Side-chain chemistry at a nanobody–recombinase interface

The target is a recombinase, possibly a single domain of it: MKISAADTAFSKCIREANGYTCEMCGKDGRMECSHVYSRRHRTIRWCKDNAKSLCNGCHRKWHESPVAAFKWFEGKYGSGRVELLIEQMNNRNKVSKLEEKDIAKHYREQLRILEGKRADGETGYIDFLSWQ

The starting binder is a nanobody (VHH): DVQLVESGGGLVQAGGSLRLSCAASGFTYDYGTEYWGRQAPGKGREWVSGIDLFLGFTAYASSVKGRFTISRDNAKNTLYLQMNNLKPEDTALYYCARLDSGPGSGPFERYWGQGTQVTVSS

Folding the sequences together gives this model.
């Protein structure tokens, strides 16, 4: 599966919004953007509710224990949010190459906003606008 | 009110053991993450070990792996750090912390204890 400009910008937004802190173990530093439902599901691939900021070790645990990882997500965010993601995942609308370029543009702008707030001294989680 | 209170620090000889406790109160959710950090004199904060409160997944810094064990007693709402084979390099103020985002929320709050001193003599 090829990583696009939209994927790169989205990943940076997820990690920056969480202050480069692991949502599972609390470690700070290098973080990865971990998808709850696979990136193959393009109608939720760039949805912020479908991604977590995790360190490498917890990201590995996420992939090694997908049933446990899904239970963690459902317990943390509630069944209602999971149902909304499933509903959108099953949406047959296509995400075109043109829309994907717009998604990249959107998350680059969100990233500039997030980085600006960090430079101004904001700590903790900083929210941003999800495309999807 | 949210509160984290550490205890169990002290002076110990190299090779010895200590068990730290962190009593938590004021939290209403089982979905957070708790962790231990430490700060040695003249150094920044160092993450030591973390535990996910929902599934109990644990993680350790490479410097303590195999010597320290994180655990939690959910009935007592208390986080523990069992520290074995202590070294002078482990000397630091040890503090517990919690990341609490609550169900269905993106924003999270980070809470800190005041810390408990651990001093390891050579």
């Amino acid at each position: 599966m090829k990583i696009s400009a939209a994927d790169t910008a989205f990943s940076k937004c997820i990690r920056e919004a969480n202050g480069y802190t692991c949502e599972m173990c609390g470690k700070d530093g290098r973080m990865e953007c971990s998808h709850v439902y696979s990136r193959r599901h393009r109608t939720i691939r760039w949805c912020k509710d479908n991604a977590k900021s995790l360190c490498n070790g917890c990201h590995r645990k996420w992939h090694e224990s997908p049933v446990a990882a899904f239970k963690w997500f459902e317990g943390k965010y509630g069944s209602g949010r999971v149902e909304l993601l499933i509903e959108q995942m099953n949406n047959r609308n296509k995400v075109s190459k043109l829309e994907e370029k717009d998604i990249a543009k959107h998350y680059r702008e969100q990233l500039r906003i997030l980085e600006g707030k960090r430079a101004d001294g904001e700590t903790g989680y900083i929210d941003f606008l999800s495309w999807q | 009110d949210v509160q984290l209170v550490e205890s169990g620090g002290g002076l110990v000889q190299a090779g010895g053991s200590l068990r730290l406790s962190c009593a938590a109160s004021g939290f209403t959710y089982d979905y957070g993450t708790e962790y231990w950090g430490r700060q040695a004199p003249g150094k920044g904060r160092e993450w030591v070990s973390g535990i996910d409160l929902f599934l109990g997944f644990t993680a350790y810094a490479s410097s303590v792996k195999g010597r320290f064990t994180i655990s939690r007693d959910n009935a007592k709402n208390t986080l523990y750090l069992q520290m074995n084979n202590l070294k002078p390099e482990d000397t630091a103020l040890y503090y517990c912390a919690r990341l609490d985002s609550g169900p269905g929320s993106g924003p999270f709050e980070r809470y800190w204890g005041q810390g408990t001193q651990v001093t390891v003599s050579s």

The site combines the target loop from Thr21 to Asp28, helical residues including Trp72 and Lys76, and a second loop bearing Tyr125. Initially, the binder's CDR1 reaches the first loop and Lys76, CDR2 gathers around Trp72, and CDR3 extends to Tyr125. Numbering runs sequentially along each chain and follows no antibody scheme.

All structures and outcomes here are computed, with nothing measured in a laboratory. Each trial mutates the best design so far, called the parent sequence.

1. Incorporating T33E, Y35R and F108A is predicted to reduce affinity sharply. In the parent, Thr33 hydrogen-bonds to the backbone of target Glu23 and Met24, Tyr35 rests on target Gly26, and Phe108 lies against target Asn18, Gly124 and Tyr125. The variant cannot be placed reliably. Adding two charges while removing a ring may disrupt both loop contacts, but no single mutation can be blamed.

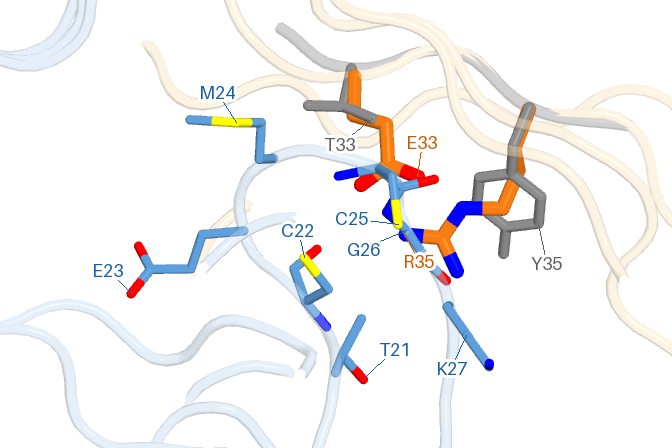
T33E and Y35R overlaid on the parent's pose near target Glu23 to Gly26, with old side chains gray, new ones orange and target residues blue. Here and below, any dashes link polar atoms that lie close in one sampled model; a bond that most other predictions lack is treated as absent in the text.

2. Following S101I and G102D, the target is expected to be bound far worse than by the parent sequence. Ser101 and Gly102 in CDR3 only graze target Lys76, and the variant has no dependable pose, so contacts do not explain the loss. The mutations might change the shape of CDR3.

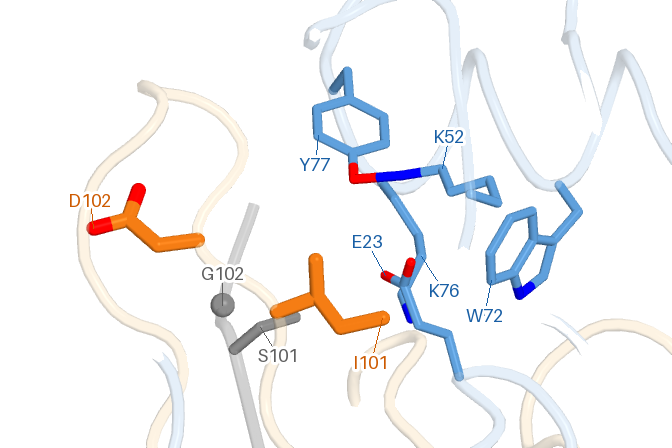
S101I and G102D with target Glu23, Trp72, Lys76 and Tyr77.

3. The combination of D52E, F54H and R110T seems to diminish predicted affinity greatly. The parent's Asp52 hydrogen-bonds to target Trp72, and its Phe54 covers target Lys71 and Trp72. Its Arg110 makes a hydrogen bond to target Thr21 and a salt bridge with Asp28. No trustworthy complex emerges. Threonine cannot supply that salt bridge, although either CDR2 mutation could also contribute.

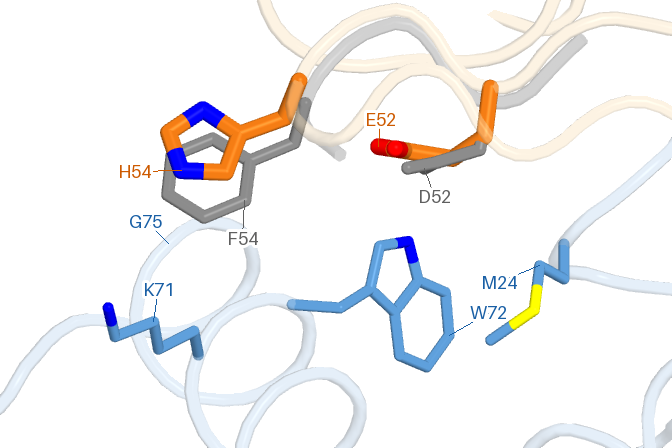
D52E and F54H beside target Met24, Lys71 and Trp72.

4. Relative to the parent sequence, I51V, L55K and L99I make the nanobody a much poorer predicted binder. Its Ile51 and Leu99 had only marginal contacts, whereas Leu55 lay against target Ala68 and Trp72. A charge on that nonpolar patch is a plausible cost, but the variant's placement is uncertain. The starting design remains the parent.

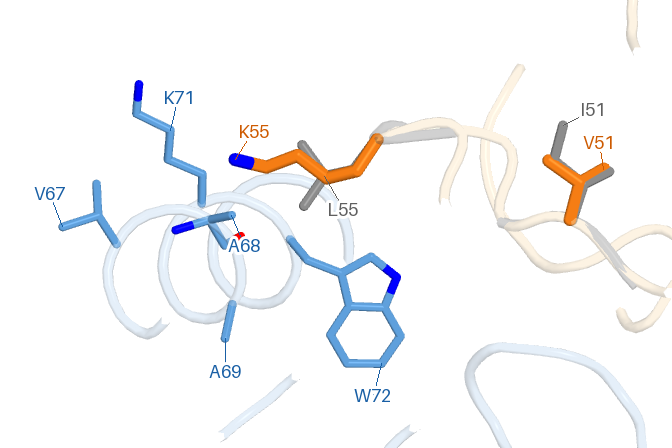
L55K and I51V overlaid on the parent's pose, with target Ala68, Lys71 and Trp72.

5. Should D52L, G102P and G106N be adopted, the target is predicted to be held more tightly. Binder Leu52 trades aspartate's hydrogen bond for packing against target Met24 and Trp72, both suitable partners for a nonpolar side chain. In CDR3, Asn106 hydrogen-bonds to target Arg81, while Pro102 has no consistent contact. The backbone of binder Tyr31 also gains a bond to target Trp72. The contributions cannot be separated, and all three mutations are carried forward.

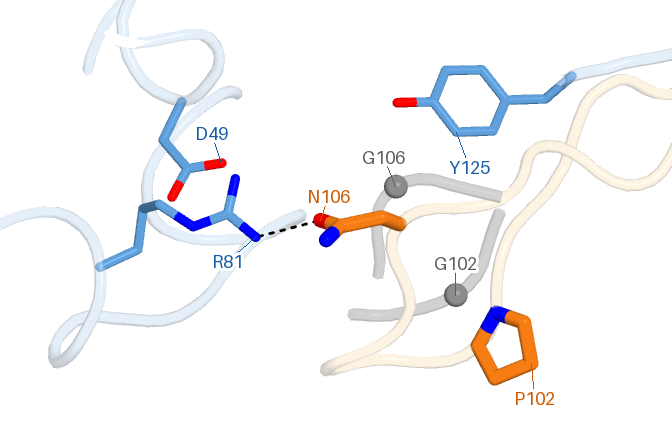
G106N and G102P with target Asp49, Arg81 and Tyr125.

6. Incorporating T33V and F108W is predicted to boost affinity greatly. Binder Val33 still fits against target Met24 and Cys25, without threonine's hydrogen bonds. In this parent, Phe108 lies on target Glu23 and Lys76. The larger Trp108, which has a ring NH, instead covers target Asn18, Thr21, Gly124 and Tyr125 and hydrogen-bonds to Asn18. Other CDR3 residues gain bonds to target Lys76 and Asp49. Both mutations join the parent sequence.

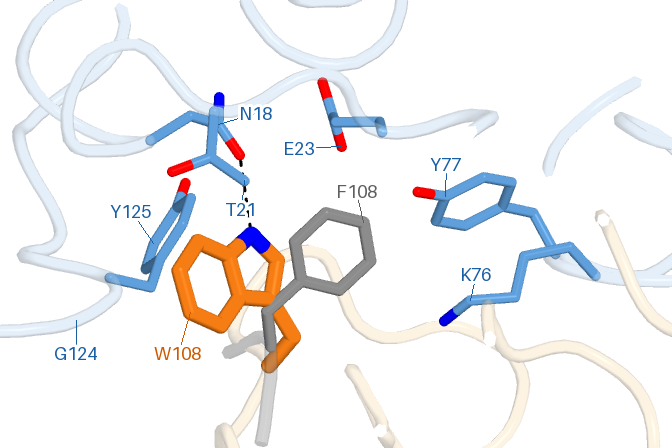
F108W among target Asn18, Thr21, Glu23, Lys76 and Tyr125.

7. Following Y31S and Y35R, modelled binding is far worse than the parent's. Binder Arg35 gains a hydrogen bond to the backbone of target Gly26 and a salt bridge with Asp28. However, binder Ser31 loses tyrosine's packing on target Gly75 and Lys76, and CDR3 loses bonds to target Asp49, Lys76 and Arg81. A new salt bridge does not guarantee a better interface.

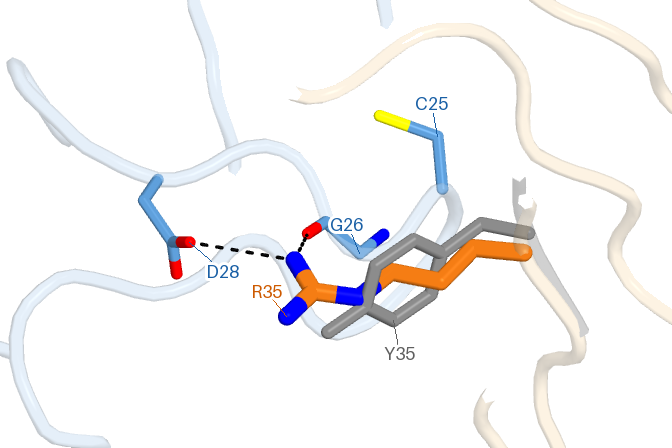
Y35R beside target Cys25, Gly26 and Asp28.

8. Together, L55G and W108F seem to diminish computed affinity. Binder Gly55 has no side chain to reach target Ala68 and Trp72. Binder Phe108 retains much of tryptophan's packing but gives up target Thr21 and the hydrogen bond to Asn18. CDR3 backbone bonds to target Lys76 and Arg81 also disappear. Either mutation could be responsible.

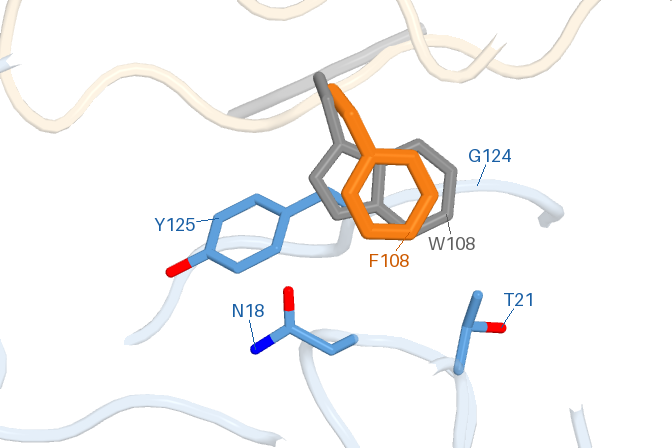
W108F with target Asn18, Thr21, Gly124 and Tyr125.

9. Relative to the parent sequence, V33M, L99S and P102E give a far poorer predicted binder, with no reliable pose. The parent's Val33 sits against target Met24 and Cys25, its Leu99 skims the same loop, and its Pro102 now makes a backbone hydrogen bond to target Lys76. Methionine may crowd the target loop, or the other mutations may reshape CDR3.

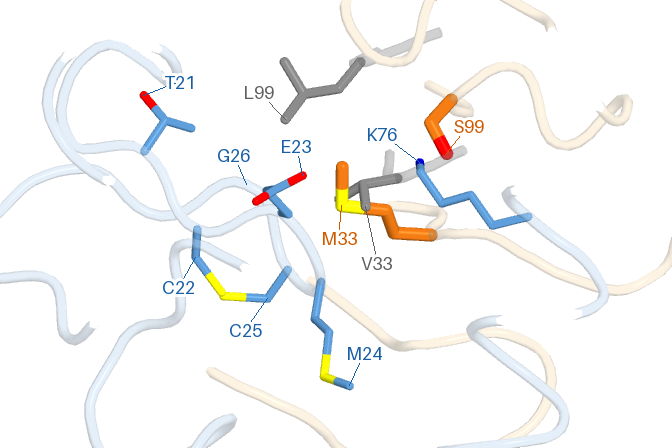
V33M and L99S along the target loop from Thr21 to Gly26.

10. Should Y31T be adopted, the target is expected to be held about as tightly. Binder Thr31 only brushes target Gly75 and Lys76, where tyrosine packed, while binder Asn106 gains contact with target Tyr77. The ring thus appears dispensable, which cautions against blaming its loss alone in trial 7. The parent keeps Tyr31.

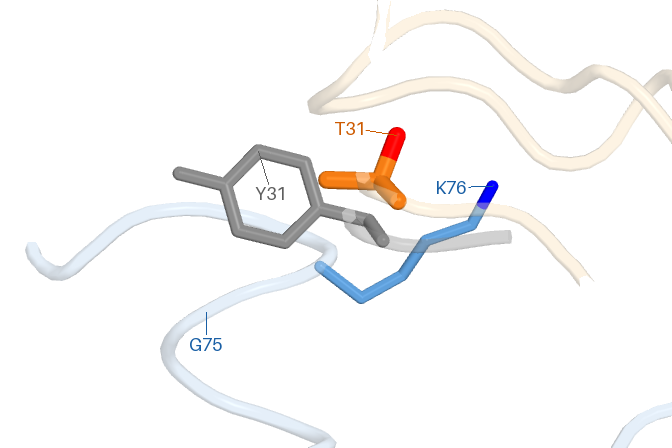
Y31T beside target Gly75 and Lys76.

11. Incorporating W108F alone is predicted to reduce affinity. Phenylalanine again contacts target Asn18, Gly124 and Tyr125, but lacks the hydrogen bond to Asn18 and the packing on Thr21. This isolates a benefit of binder Trp108, probably arising from its broader ring and hydrogen-bond donor. Tryptophan stays.

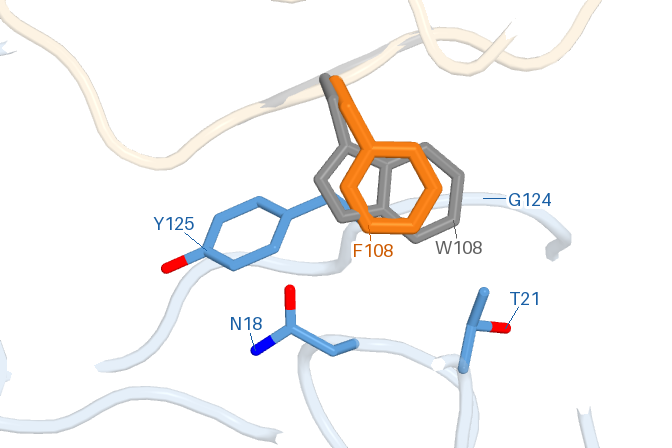
W108F among target Asn18, Thr21, Gly124 and Tyr125.

12. Following P107S, the target is predicted to be bound better than by the parent sequence. Binder Ser107 loses most of proline's contact with target Tyr125, but its neighbours gain. Trp108 forms a backbone-to-backbone hydrogen bond with target Tyr125, Glu109 bonds to target Thr123, and Asn106 exchanges a bond to target Tyr77 for one to Arg81. Removing proline's constraint may let the backbone settle more favorably. P107S is carried forward.

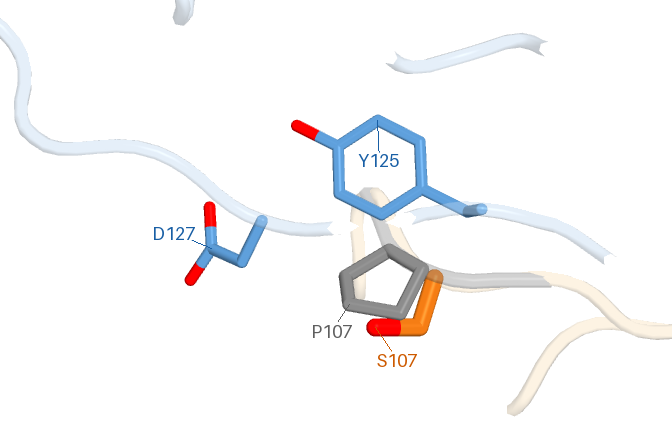
P107S near target Tyr125 and Asp127.

13. The set F54D, S107G and E109Y seems to leave predicted affinity roughly intact. Binder Asp54 loses the ring's packing on target Lys71 and Trp72, while Gly107, like serine, hardly meets target Tyr125. Binder Tyr109 gives up target Thr123, and Trp108 loses its backbone bond to target Tyr125. The contacts do not explain why these losses are tolerated. The parent is unchanged.

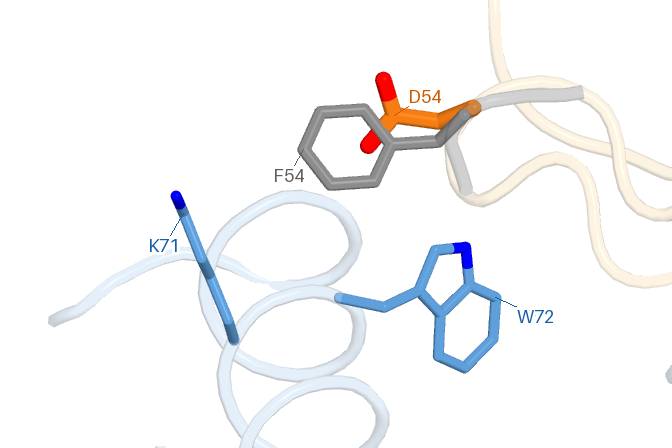
F54D beside target Lys71 and Trp72.

14. Relative to the parent sequence, F57K, S101H and S107F make a much poorer binder in the prediction. The parent's Phe57 nestles against target Met24, Cys58 and Lys61, and its Ser101 hydrogen-bonds to target Lys76. A lysine might be repelled by target Lys61, and rings replacing serines might crowd CDR3. Without a dependable pose, both ideas remain conjecture.

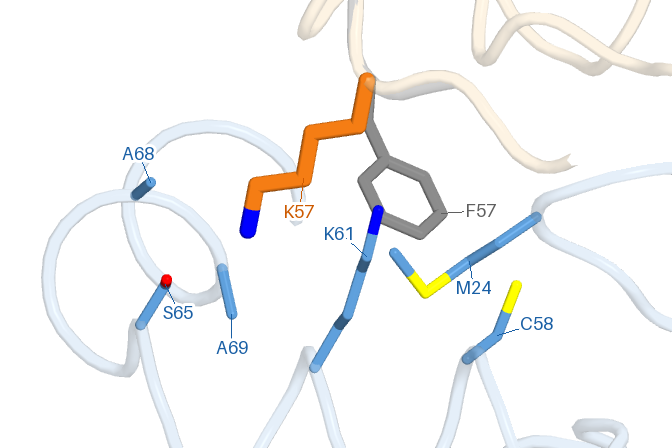
F57K overlaid on the parent's pose near target Met24, Cys58 and Lys61.

15. Should L52N and W108Y be adopted, the target is expected to be held more weakly. The binder's polar Asn52 makes only glancing contact with target Met24 and Trp72, where leucine packed. Binder Tyr108 hydrogen-bonds to the backbone of target Asn18, but loses the Thr21 contact and the backbone bond to Tyr125. Binder Glu109 also releases target Thr123. Both mutations may contribute.

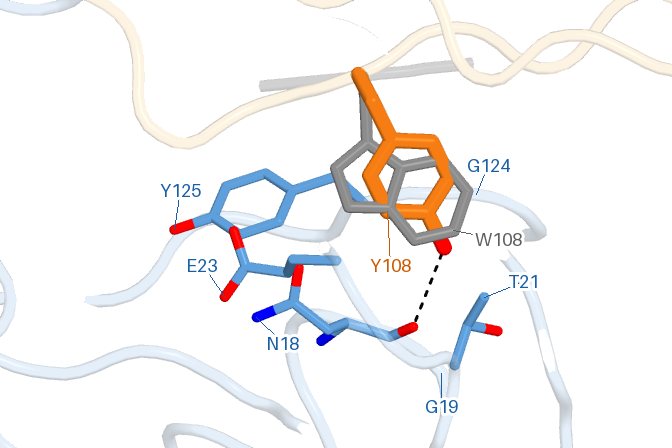
W108Y with target Asn18, Thr21, Gly124 and Tyr125.

16. Incorporating Y31I, F57Y and N106E is predicted to reduce affinity severely, leaving no credible pose. The parent's Asn106 hydrogen-bonds to target Asp49 and Arg81, so glutamate might be repelled by Asp49. Altered packing of binder position 31 on target Gly75 and Lys76, or an extra hydroxyl near target Met24, could matter too. These mutations are discarded.

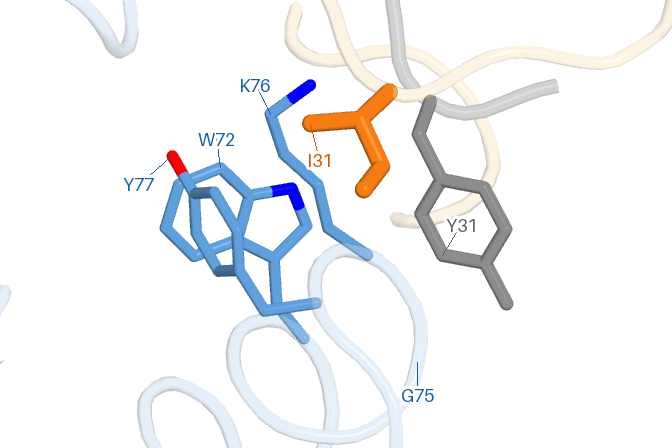
Y31I overlaid on the parent's pose near target Trp72, Gly75 and Lys76.

The best design comes from trial 12, carries T33V, D52L, G102P, G106N, P107S and F108W, and is predicted to bind far better than the start, through a confidently modelled interface: DVQLVESGGGLVQAGGSLRLSCAASGFTYDYGVEYWGRQAPGKGREWVSGILLFLGFTAYASSVKGRFTISRDNAKNTLYLQMNNLKPEDTALYYCARLDSPPGSNSWERYWGQGTQVTVSS

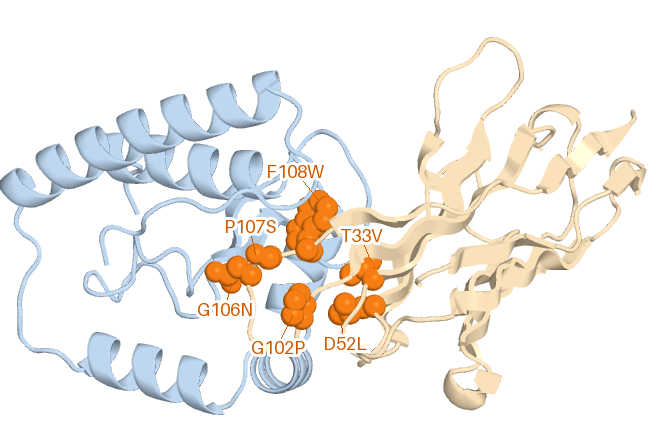
The whole final complex, with the target pale blue, the binder pale orange and side chains that differ from the start as orange spheres.

For this target, the predictions favor tryptophan at binder position 108, spanning target Asn18, Thr21, Gly124 and Tyr125, and serine over proline at 107. Single mutations support both preferences. The favored CDR3 also offers polar partners: Ser101 for target Lys76, Asn106 for target Asp49 and Arg81, and Arg110 for target Thr21 and Asp28.

Across target Met24, Cys25, Ala68 and Trp72, the predictions favor a nonpolar binder surface, with compact Val33, aliphatic Leu52 and Leu55, and aromatic Phe57, although this evidence comes from combined mutations. The rings at binder positions 31 and 54 appear more negotiable.

The predictions argue against smaller side chains at binder position 108. They also counsel caution with new charges at 33, 35, 55, 57, 102 or 106 and with bulkier residues at 101, each of which appears only alongside other mutations, in variants with much weaker predicted binding.